The target was a type II toxin-antitoxin system mRNA interferase toxin of the RelE/StbE family, from Alphaproteobacteria.

Target sequence: MAYKVFIPGRVQKQIDKLPRNVWLRVRSVIDQLEDNPRSNRAKKLSGLPDTWRIRAGDYRILYSIEDDKLIVLVIKIGHRREIYR

Starting minibinder sequence: MSFIEKIRSRADGVLINPEAATIDIELEFEGDFEADVTLKVDGDILSVKIDVDKDGYNIASKTFTAKTSEIDEVFDIAKEFLKEWKEIIESQ

Here is the predicted structure of the unmutated complex.
């Protein structure tokens, strides 16, 4: 079953500002979430409720999974040095 | 230094959840190797999980218990585990 990935407008604006090579990597990782949001690349964070993290180079994508609706909600994107601030 | 101050000084990323008594730690390493150290705190006892990733993929994990007073040793173990796996992967 494919998930629909929902990217809130604020997060999409952050993605749109990324350098082209980073943008492509982030886009590729987000596309993979449609097929498997619980792949071997994903980690469930202990410090936030129902929050998963996937890495895209030096960037992190935080998201939640709503299985009943087959939705992946992107919560936050940021550089590894800033993502948990 | 306190337990938390030691973590912040040695970690490349820290996420603390006081309600769950958990700490998620990111450690950078060479060659697109990275580690996640997950701590569950119960008094002065730590339940520790170390996950080593290469290029974003989890390749190895290790779990053990330690004391909060041994947090420096936990970081040393994590760095050694990273080094071991980098050597394993690069020898192939």
């Amino acid at each position: 079953m494919a998930y629909k990935v929902f990217i809130p407008g604020r997060v999409q604006k952050q993605i749109d500002k990324l350098p082209r090579n980073v943008w492509l990597r982030v886009r590729s990782v987000i596309d993979q979430l449609e097929d498997n949001p619980r792949s071997n690349r994903a980690k469930k964070l202990s410090g936030l409720p129902d929050t998963w993290r996937i890495r895209a180079g030096d960037y992190r994508i935080l998201y939640s999974i709503e299985d009943d609706k087959l939705i992946v909600l992107v919560i936050k994107i940021g550089h590894r040095r800033e993502i948990y601030r | 230094m306190s337990f938390i101050e030691k973590i912040r000084s040695r970690a490349d990323g820290v996420l603390i959840n006081p309600e769950a008594a958990t700490i998620d730690i990111e450690l950078e390493f060479e060659g697109d190797f990275e580690a996640d150290v997950t701590l569950k705190v119960d008094g002065d006892i730590l339940s520790v999980k170390i996950d080593v990733d290469k290029d974003g993929y989890n390749i190895a994990s290790k779990t053990f218990t330690a004391k909060t007073s041994e947090i420096d040793e936990v970081f040393d173990i994590a760095k050694e585990f990273l080094k071991e796996w980098k050597e394993i992967i690069e020898s192939q």

All structures and changes in binding described here were computed, and none was checked by measurement.

## Mutant 1

With T22V in strand 2 and E28P in the following loop, the binder was predicted to bind more tightly than the starting design. Val22 still rested against target Ser46 but lost threonine's hydrogen bond to its backbone, and Pro28 gave up a salt bridge to target Arg80. New salt bridges may have compensated: binder Asp12 and Glu34 engaged Arg80, and binder Asp55 reached target Arg25. This mutant became the current lead.

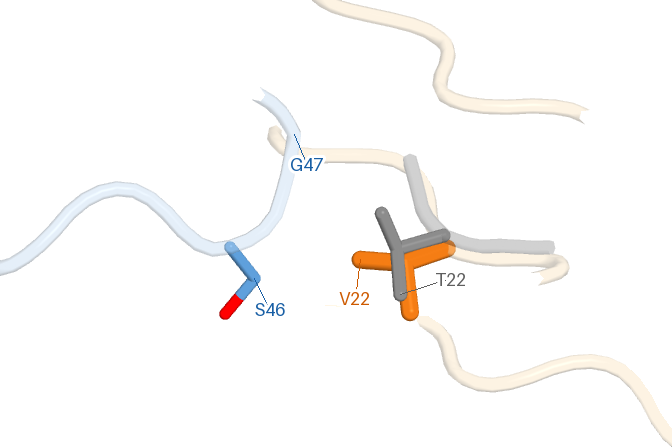
T22V beside target Ser46 and Gly47, with the old side chain in gray, the new one in orange and target residues in blue. Dashes in these pictures mark polar contacts in a single prediction; a bond that most other predictions lack is treated as absent in the text.

## Mutant 2

D12Q, D24T and G56W together scored far below the current lead, and no reliable pose emerged. Binder Asp12, in strand 1, had paired with target Arg80 and Arg81, while binder Asp24, in strand 2, had hydrogen-bonded to the backbone of target Ser46 and Gly47. Losing these carboxylates probably mattered, although tryptophan in place of a loop glycine could also have caused crowding.

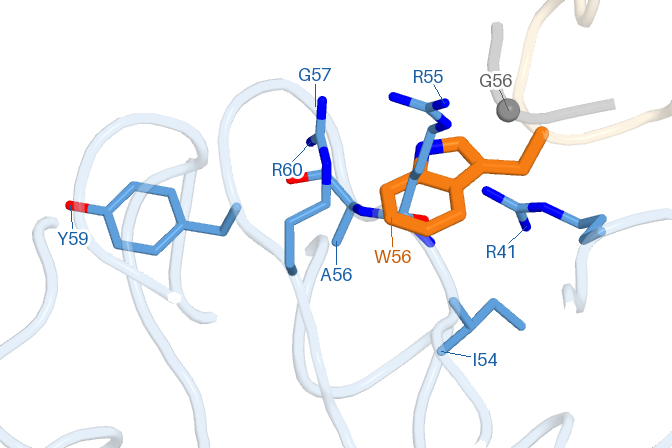
G56W laid onto the earlier pose, near target Arg41, Arg55 and Gly57.

## Mutant 3

The substitutions D24H, D36E and D53N were expected to hurt binding severely. Binder Asp36 and Asp53, in strands 3 and 4, had both formed salt bridges with target Arg53 and Arg55. Lengthening one acid and neutralizing the other may have spoiled that pairing, while histidine displaced the backbone-binding Asp24. The new complex was too uncertain to check this.

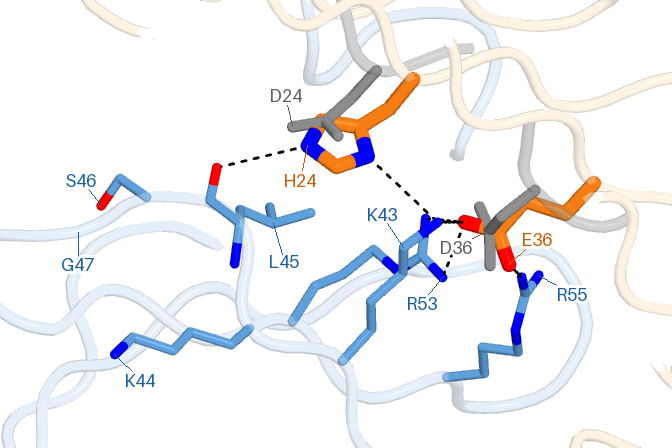
D24H and D36E with target Lys43, Ser46, Gly47, Arg53 and Arg55.

## Mutant 4

After D12N, D24T and E26K, the modelled interaction got much weaker, and the binder could not be placed with confidence. Its Glu26, in strand 2, had bridged to target Arg53, Arg55 and Arg60 and hydrogen-bonded to target Tyr84. Those arginines would probably repel lysine, though the loss of two binder aspartates left the blame undivided.

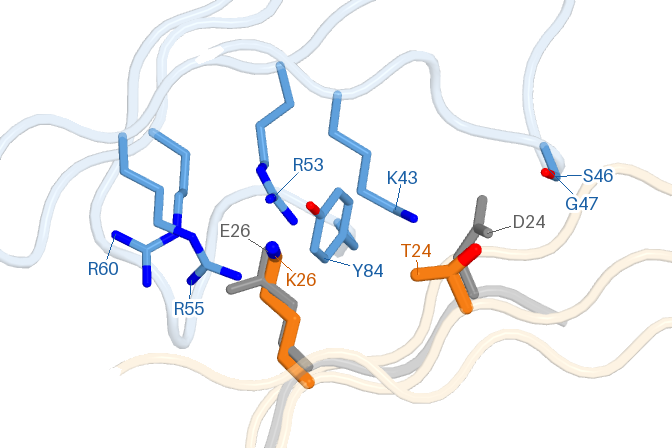
E26K and D24T laid onto the earlier pose, with target Ser46, Arg53, Arg55, Arg60 and Tyr84.

## Mutant 5

Combining G13R, D36N and G56A was predicted to diminish binding greatly and gave no dependable pose. Binder Gly13, in strand 1, had only grazed target Tyr84, and arginine added bulk and positive charge near an already basic surface. Asn36 kept roughly the shape of aspartate but lacked the charge that had attracted target Arg53 and Arg55. Either change could have contributed.

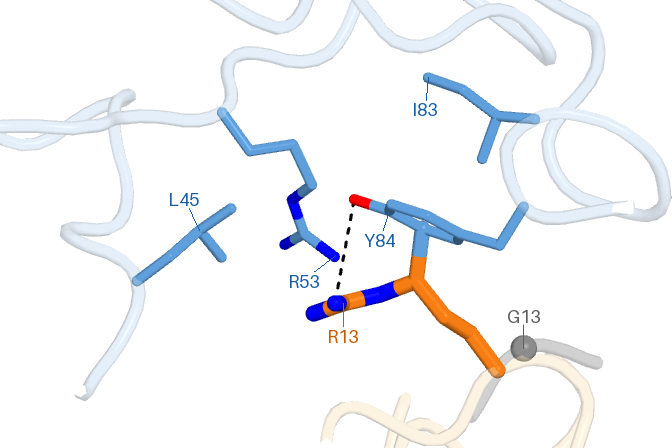
G13R near target Leu45, Arg53, Ile83 and Tyr84.

## Mutant 6

E34D and D36V, both in strand 3, scored far below the current lead. Binder Glu34 had reached target Arg55, Arg60 and Arg80, a span that aspartate may have been too short to cover. Valine could not replace the salt bridges of binder Asp36. Without a trustworthy pose, the new contacts remained unknown.

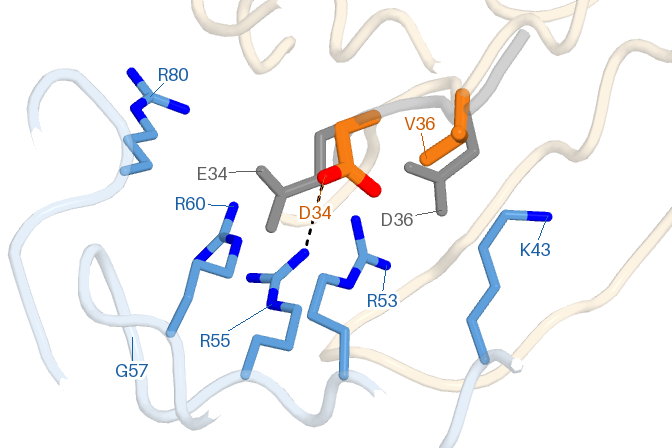
E34D and D36V with target Lys43, Arg53, Arg55, Arg60 and Arg80.

## Mutant 7

The mutant carrying L15H and D24S was predicted to bind far more weakly, and its placement was unresolved. Binder Leu15, in strand 1, had nestled against target Leu45, Leu48 and Tyr84, a hydrophobic patch probably less suited to polar histidine. Serine, shorter than Asp24 and uncharged, may have failed to hold the target backbone.

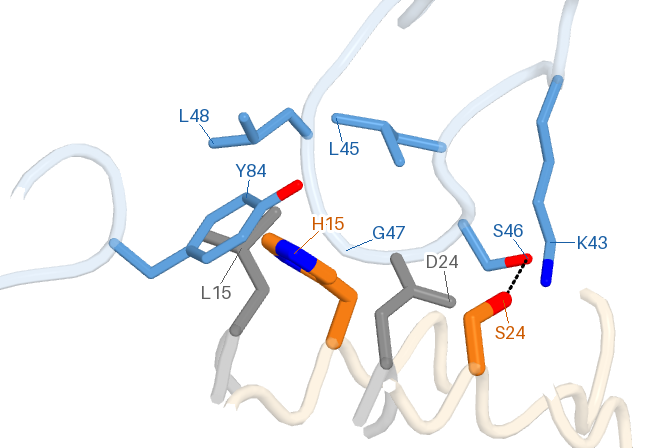
L15H and D24S with target Leu45, Ser46, Gly47, Leu48 and Tyr84.

## Mutant 8

L15S with the loop substitution D55L made the modelled interaction much weaker, and the binder docked differently. Ser15 left the hydrophobic patch and merely brushed target Asp58. Binder position 55, formerly paired with target Arg25, now set its leucine against target Leu45, Gly47 and Tyr84. The patch appeared to attract an exposed leucine even from another part of the binder.

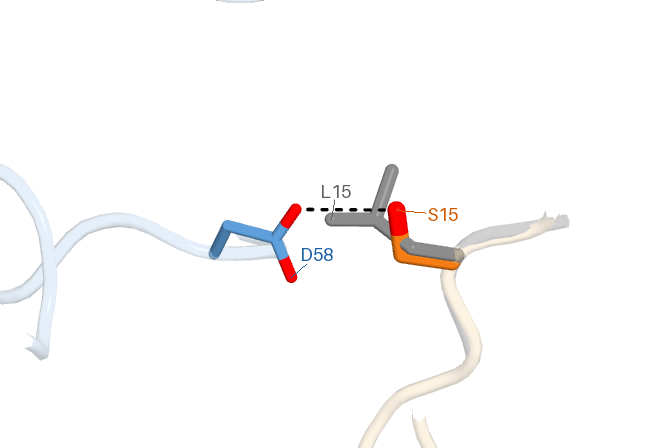
L15S near target Asp58, with the old binder laid onto the new pose.

## Mutant 9

F29R, K54Y and T68V together were predicted to boost binding. In the loop after binder strand 2, Phe29 had made no lasting contact, whereas Arg29 formed a salt bridge with target Asp58 and lay against target Arg80. Binder Glu34 lost its own bridge to Arg80. Binder positions 54 and 68 had no consistent target contact before or after, so Arg29 was the likeliest contributor, though it was not tested alone. All three substitutions were carried forward.

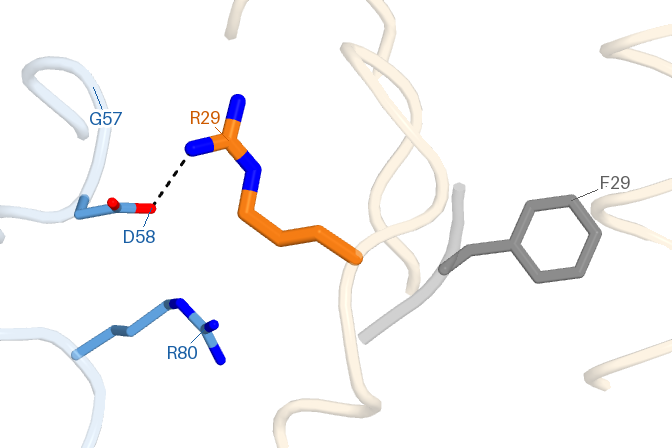
F29R with target Gly57, Asp58 and Arg80.

## Mutant 10

With N17H, D36S and D53N, the design scored far below the current lead. His17, in strand 1, traded asparagine's contact with target Gly47 for contacts with Ser46 and Leu48, including a hydrogen bond to the Ser46 backbone, which binder Asp24 lost. Binder Ser36 and Asn53 only skimmed target Arg55. The missing salt bridges to Arg53 and Arg55 probably outweighed any gains.

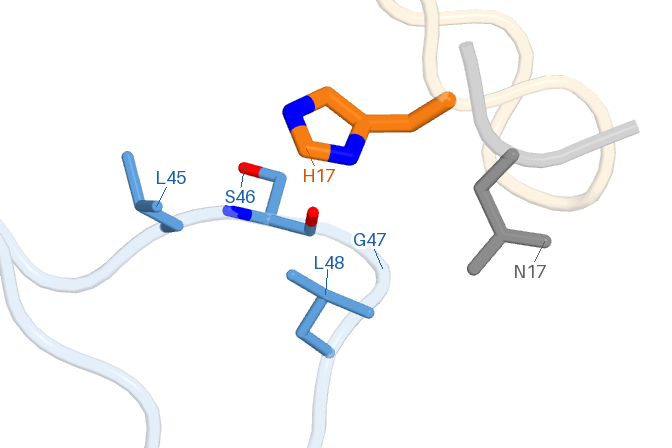
N17H beside target Leu45, Ser46, Gly47 and Leu48.

## Mutant 11

L15F, V22H and D24L were expected to hurt binding. Binder Phe15 kept target Leu48 and Tyr84 but lost Leu45 and Gly47, while His22 touched target Ser46 as valine had. Leu24 lay against target Lys43, its side chain unable to hydrogen-bond. Binder Asn17 took over the bonds to the Ser46 and Gly47 backbone, which may have limited the damage.

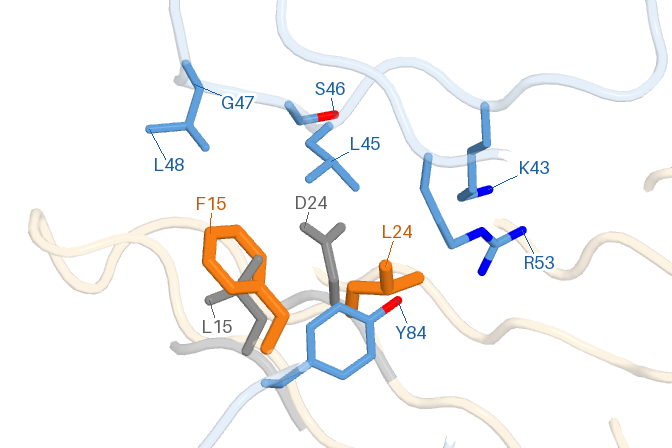
L15F and D24L with target Lys43, Leu45, Ser46, Leu48 and Tyr84.

## Mutant 12

The pair D12W and E34Q was predicted to diminish binding sharply. Binder Trp12 leaned on target Arg80 without the former salt bridge, and Gln34 offered a hydrogen bond to target Arg55 in place of bridges to Arg55 and Arg60. Both positions stayed in contact, which suggested that their charge had mattered.

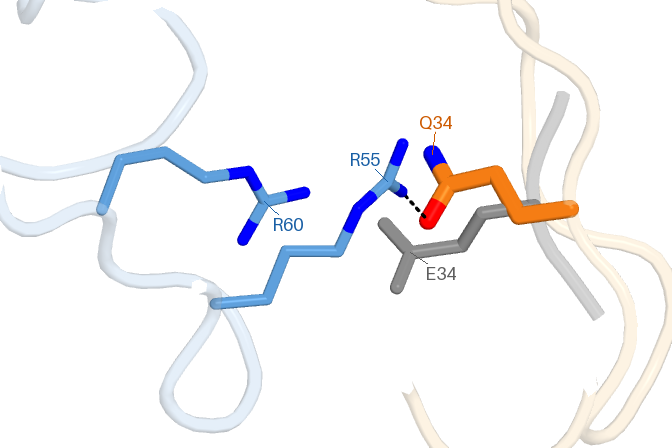
E34Q with target Arg55 and Arg60.

## Mutant 13

When D24L was combined with D36E, the modelled interaction became much weaker. Binder Leu24 touched target Tyr84 and gave up the hydrogen bonds to the Ser46 and Gly47 backbone. Binder Leu15 and Val22 also lost target Leu45 and Ser46, respectively. Glu36 bridged to target Lys43, Arg53 and Arg55, but keeping that charge apparently could not offset the lost contacts along the target loop.

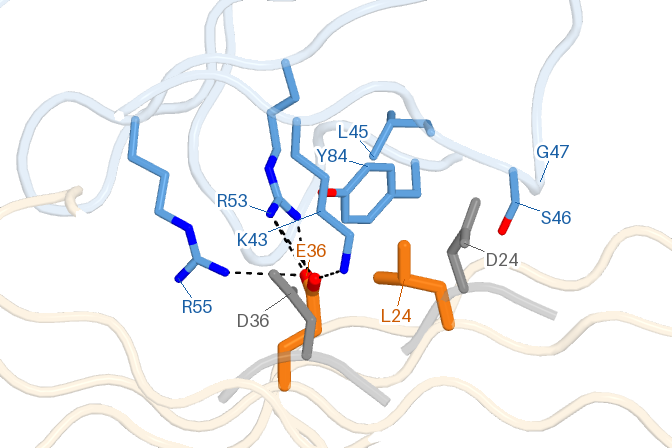
D36E and D24L with target Lys43, Ser46, Arg53, Arg55 and Tyr84.

## Mutant 14

The loop substitutions R29A and G56D scored far below the current lead. Where glycine had hardly met the target, binder Asp56 formed salt bridges with target Arg25 and Arg41 and a hydrogen bond to the Gly57 backbone. Ala29, however, lost the bridge to target Asp58. That loss, or the loss of glycine's backbone freedom, may have cost more than the new contacts supplied.

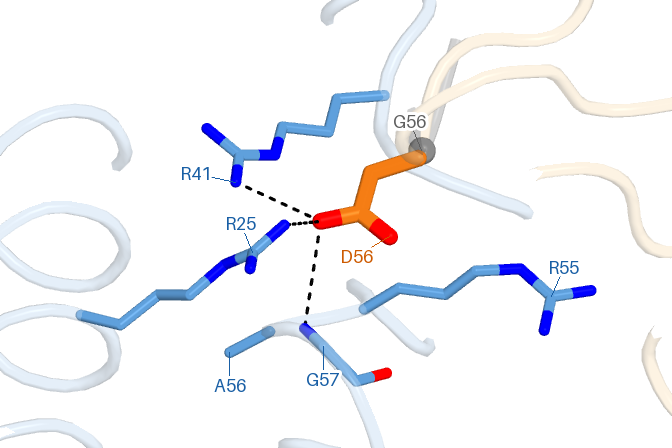
G56D with target Arg25, Arg41, Arg55 and Gly57.

## Mutant 15

A20K, A21G and I89V were expected to help binding. These binder positions lay in a loop, strand 2 and helix 2, respectively, and none engaged the target consistently before or after. The contacts did not explain the gain. This mutant became the current lead.

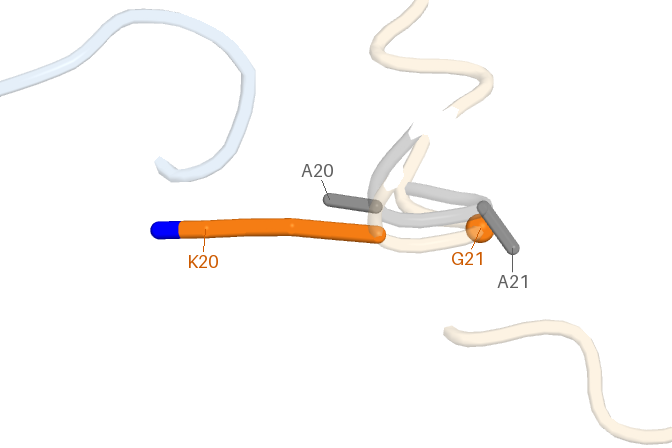
A20K and A21G, with no target residue close enough to be drawn.

## Mutant 16

With R29A, G56D and Y57E, the binder was predicted to bind much more weakly than the current lead. Ala29 lost arginine's salt bridge to target Asp58 and its hydrogen bond to the target Gly57 backbone. Binder Asp56 paired with target Arg41, while Glu57, in strand 5, simply lay against Arg41 as tyrosine had. Extra negative charge here again did not appear to compensate.

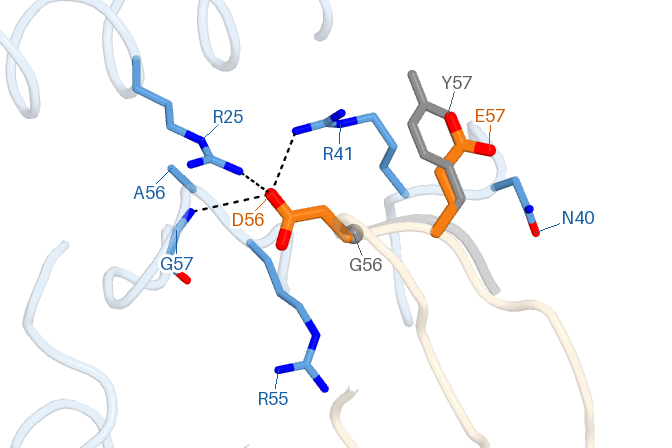
G56D and Y57E with target Asn40, Arg41 and Arg55.

## Mutant 17

L15E and R29E weakened the modelled interaction greatly and left no credible pose. In the previous arrangement, binder Glu15 would have brought a charge into the hydrophobic patch, and Glu29 would have faced the like charge of target Asp58. Even on this basic target, acids seemed useful only in particular places.

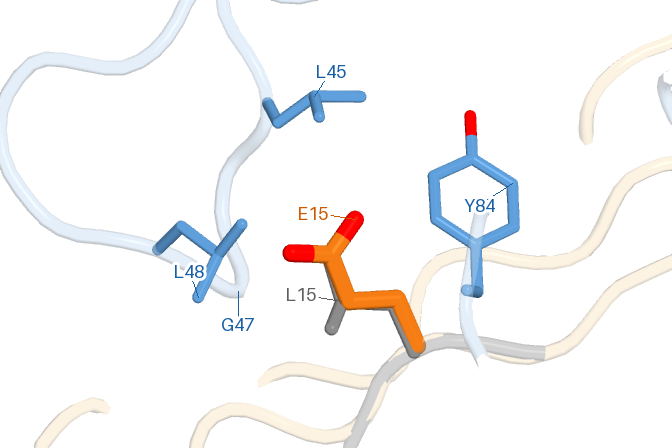
L15E laid onto the earlier pose, with target Leu45, Gly47, Leu48 and Tyr84.

## Mutant 18

E26D together with N58D was expected to hurt binding badly. The shorter binder Asp26 kept bridges to target Arg55 and Arg60 but lost Arg53 and Tyr84. In strand 5, binder Asp58 retained the backbone-to-backbone hydrogen bond with target Asn40 but lost a further bond to that residue, and binder Asp51 lost its bridge to target Lys43. Glutamate's reach probably mattered, although E26D was not isolated.

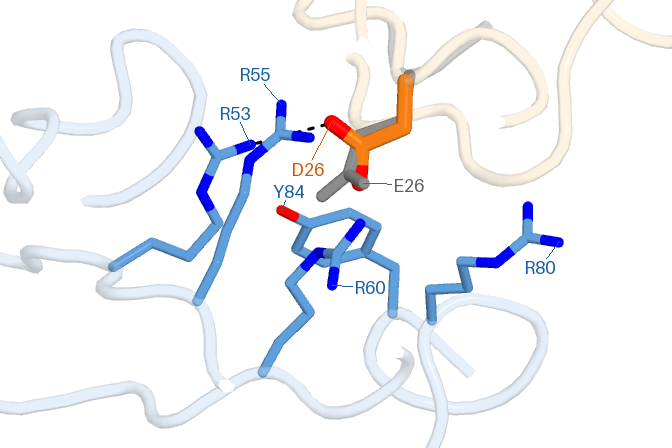
E26D with target Arg53, Arg55, Arg60 and Tyr84.

## Mutant 19

The combination of L15P, P28F and Y57R scored far below the current lead. Binder Pro15 kept target Leu48 and Tyr84 but lost Leu45 and Gly47, and proline may also have distorted strand 1. Phe28 found no stable contact where proline had grazed target Arg80. Binder Arg57 lay against target Asn40 and Arg41, probably incurring repulsion from the latter.

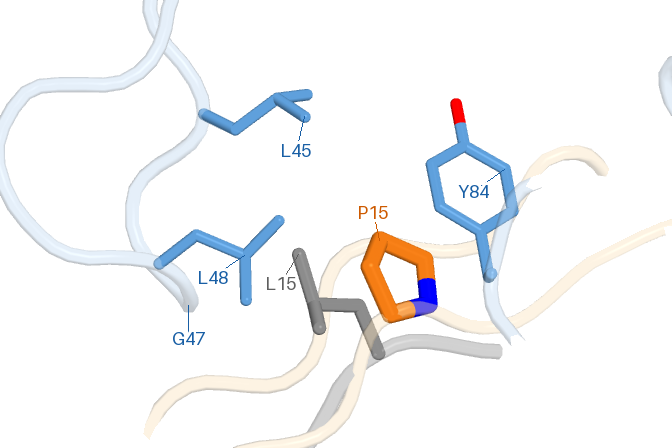
L15P with target Leu45, Gly47, Leu48 and Tyr84.

## The final design and what the predictions favored

Mutant 15 was the best design overall and was predicted to bind far more tightly than the start. It carried A20K, A21G, T22V, E28P, F29R, K54Y, T68V and I89V.

Final sequence: MSFIEKIRSRADGVLINPEKGVIDIELPREGDFEADVTLKVDGDILSVKIDVDYDGYNIASKTFTAKVSEIDEVFDIAKEFLKEWKEIVESQ

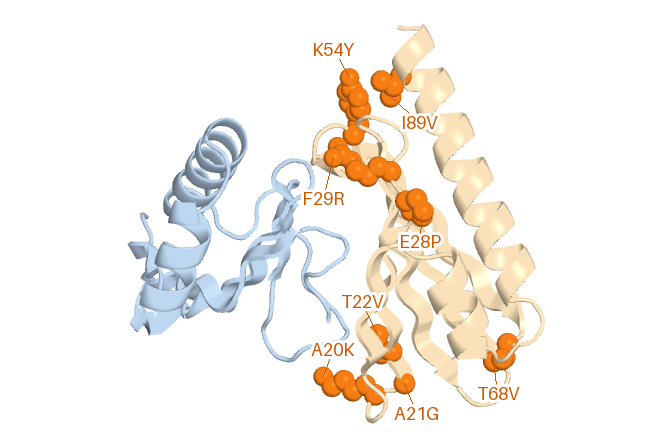
The final complex, with the target in pale blue, the binder in pale orange and side chains that differ from the start as orange spheres.

Because every mutant combined substitutions, the preferences at single positions remained inferences. Above all, the predictions favored an acidic sheet facing the target's basic residues. Binder Glu26, Glu34, Asp36 and Asp53 met the cluster of target Arg53, Arg55 and Arg60. Binder Asp12 paired with target Arg80 and Arg81, and binder Asp51 and Thr38 held target Lys43.

Along the target loop from Leu45 to Leu48, the favored binder had leucine at position 15 for the hydrophobic patch, which included target Tyr84, and aspartate at 24 for hydrogen bonds to the backbone. Arginine at binder position 29 suited target Asp58. Binder Tyr57 lay against target Arg41, and the backbone of binder Asn58 bonded to target Asn40.

The predictions disfavored mutants that neutralized, reversed or resized the sheet's acids, replaced binder Leu15, Arg29 or Gly56, or put a positive charge beside target Arg41. They favored keeping the acidic core and its hydrophobic anchor intact, with changes confined to the edge of the interface or beyond it.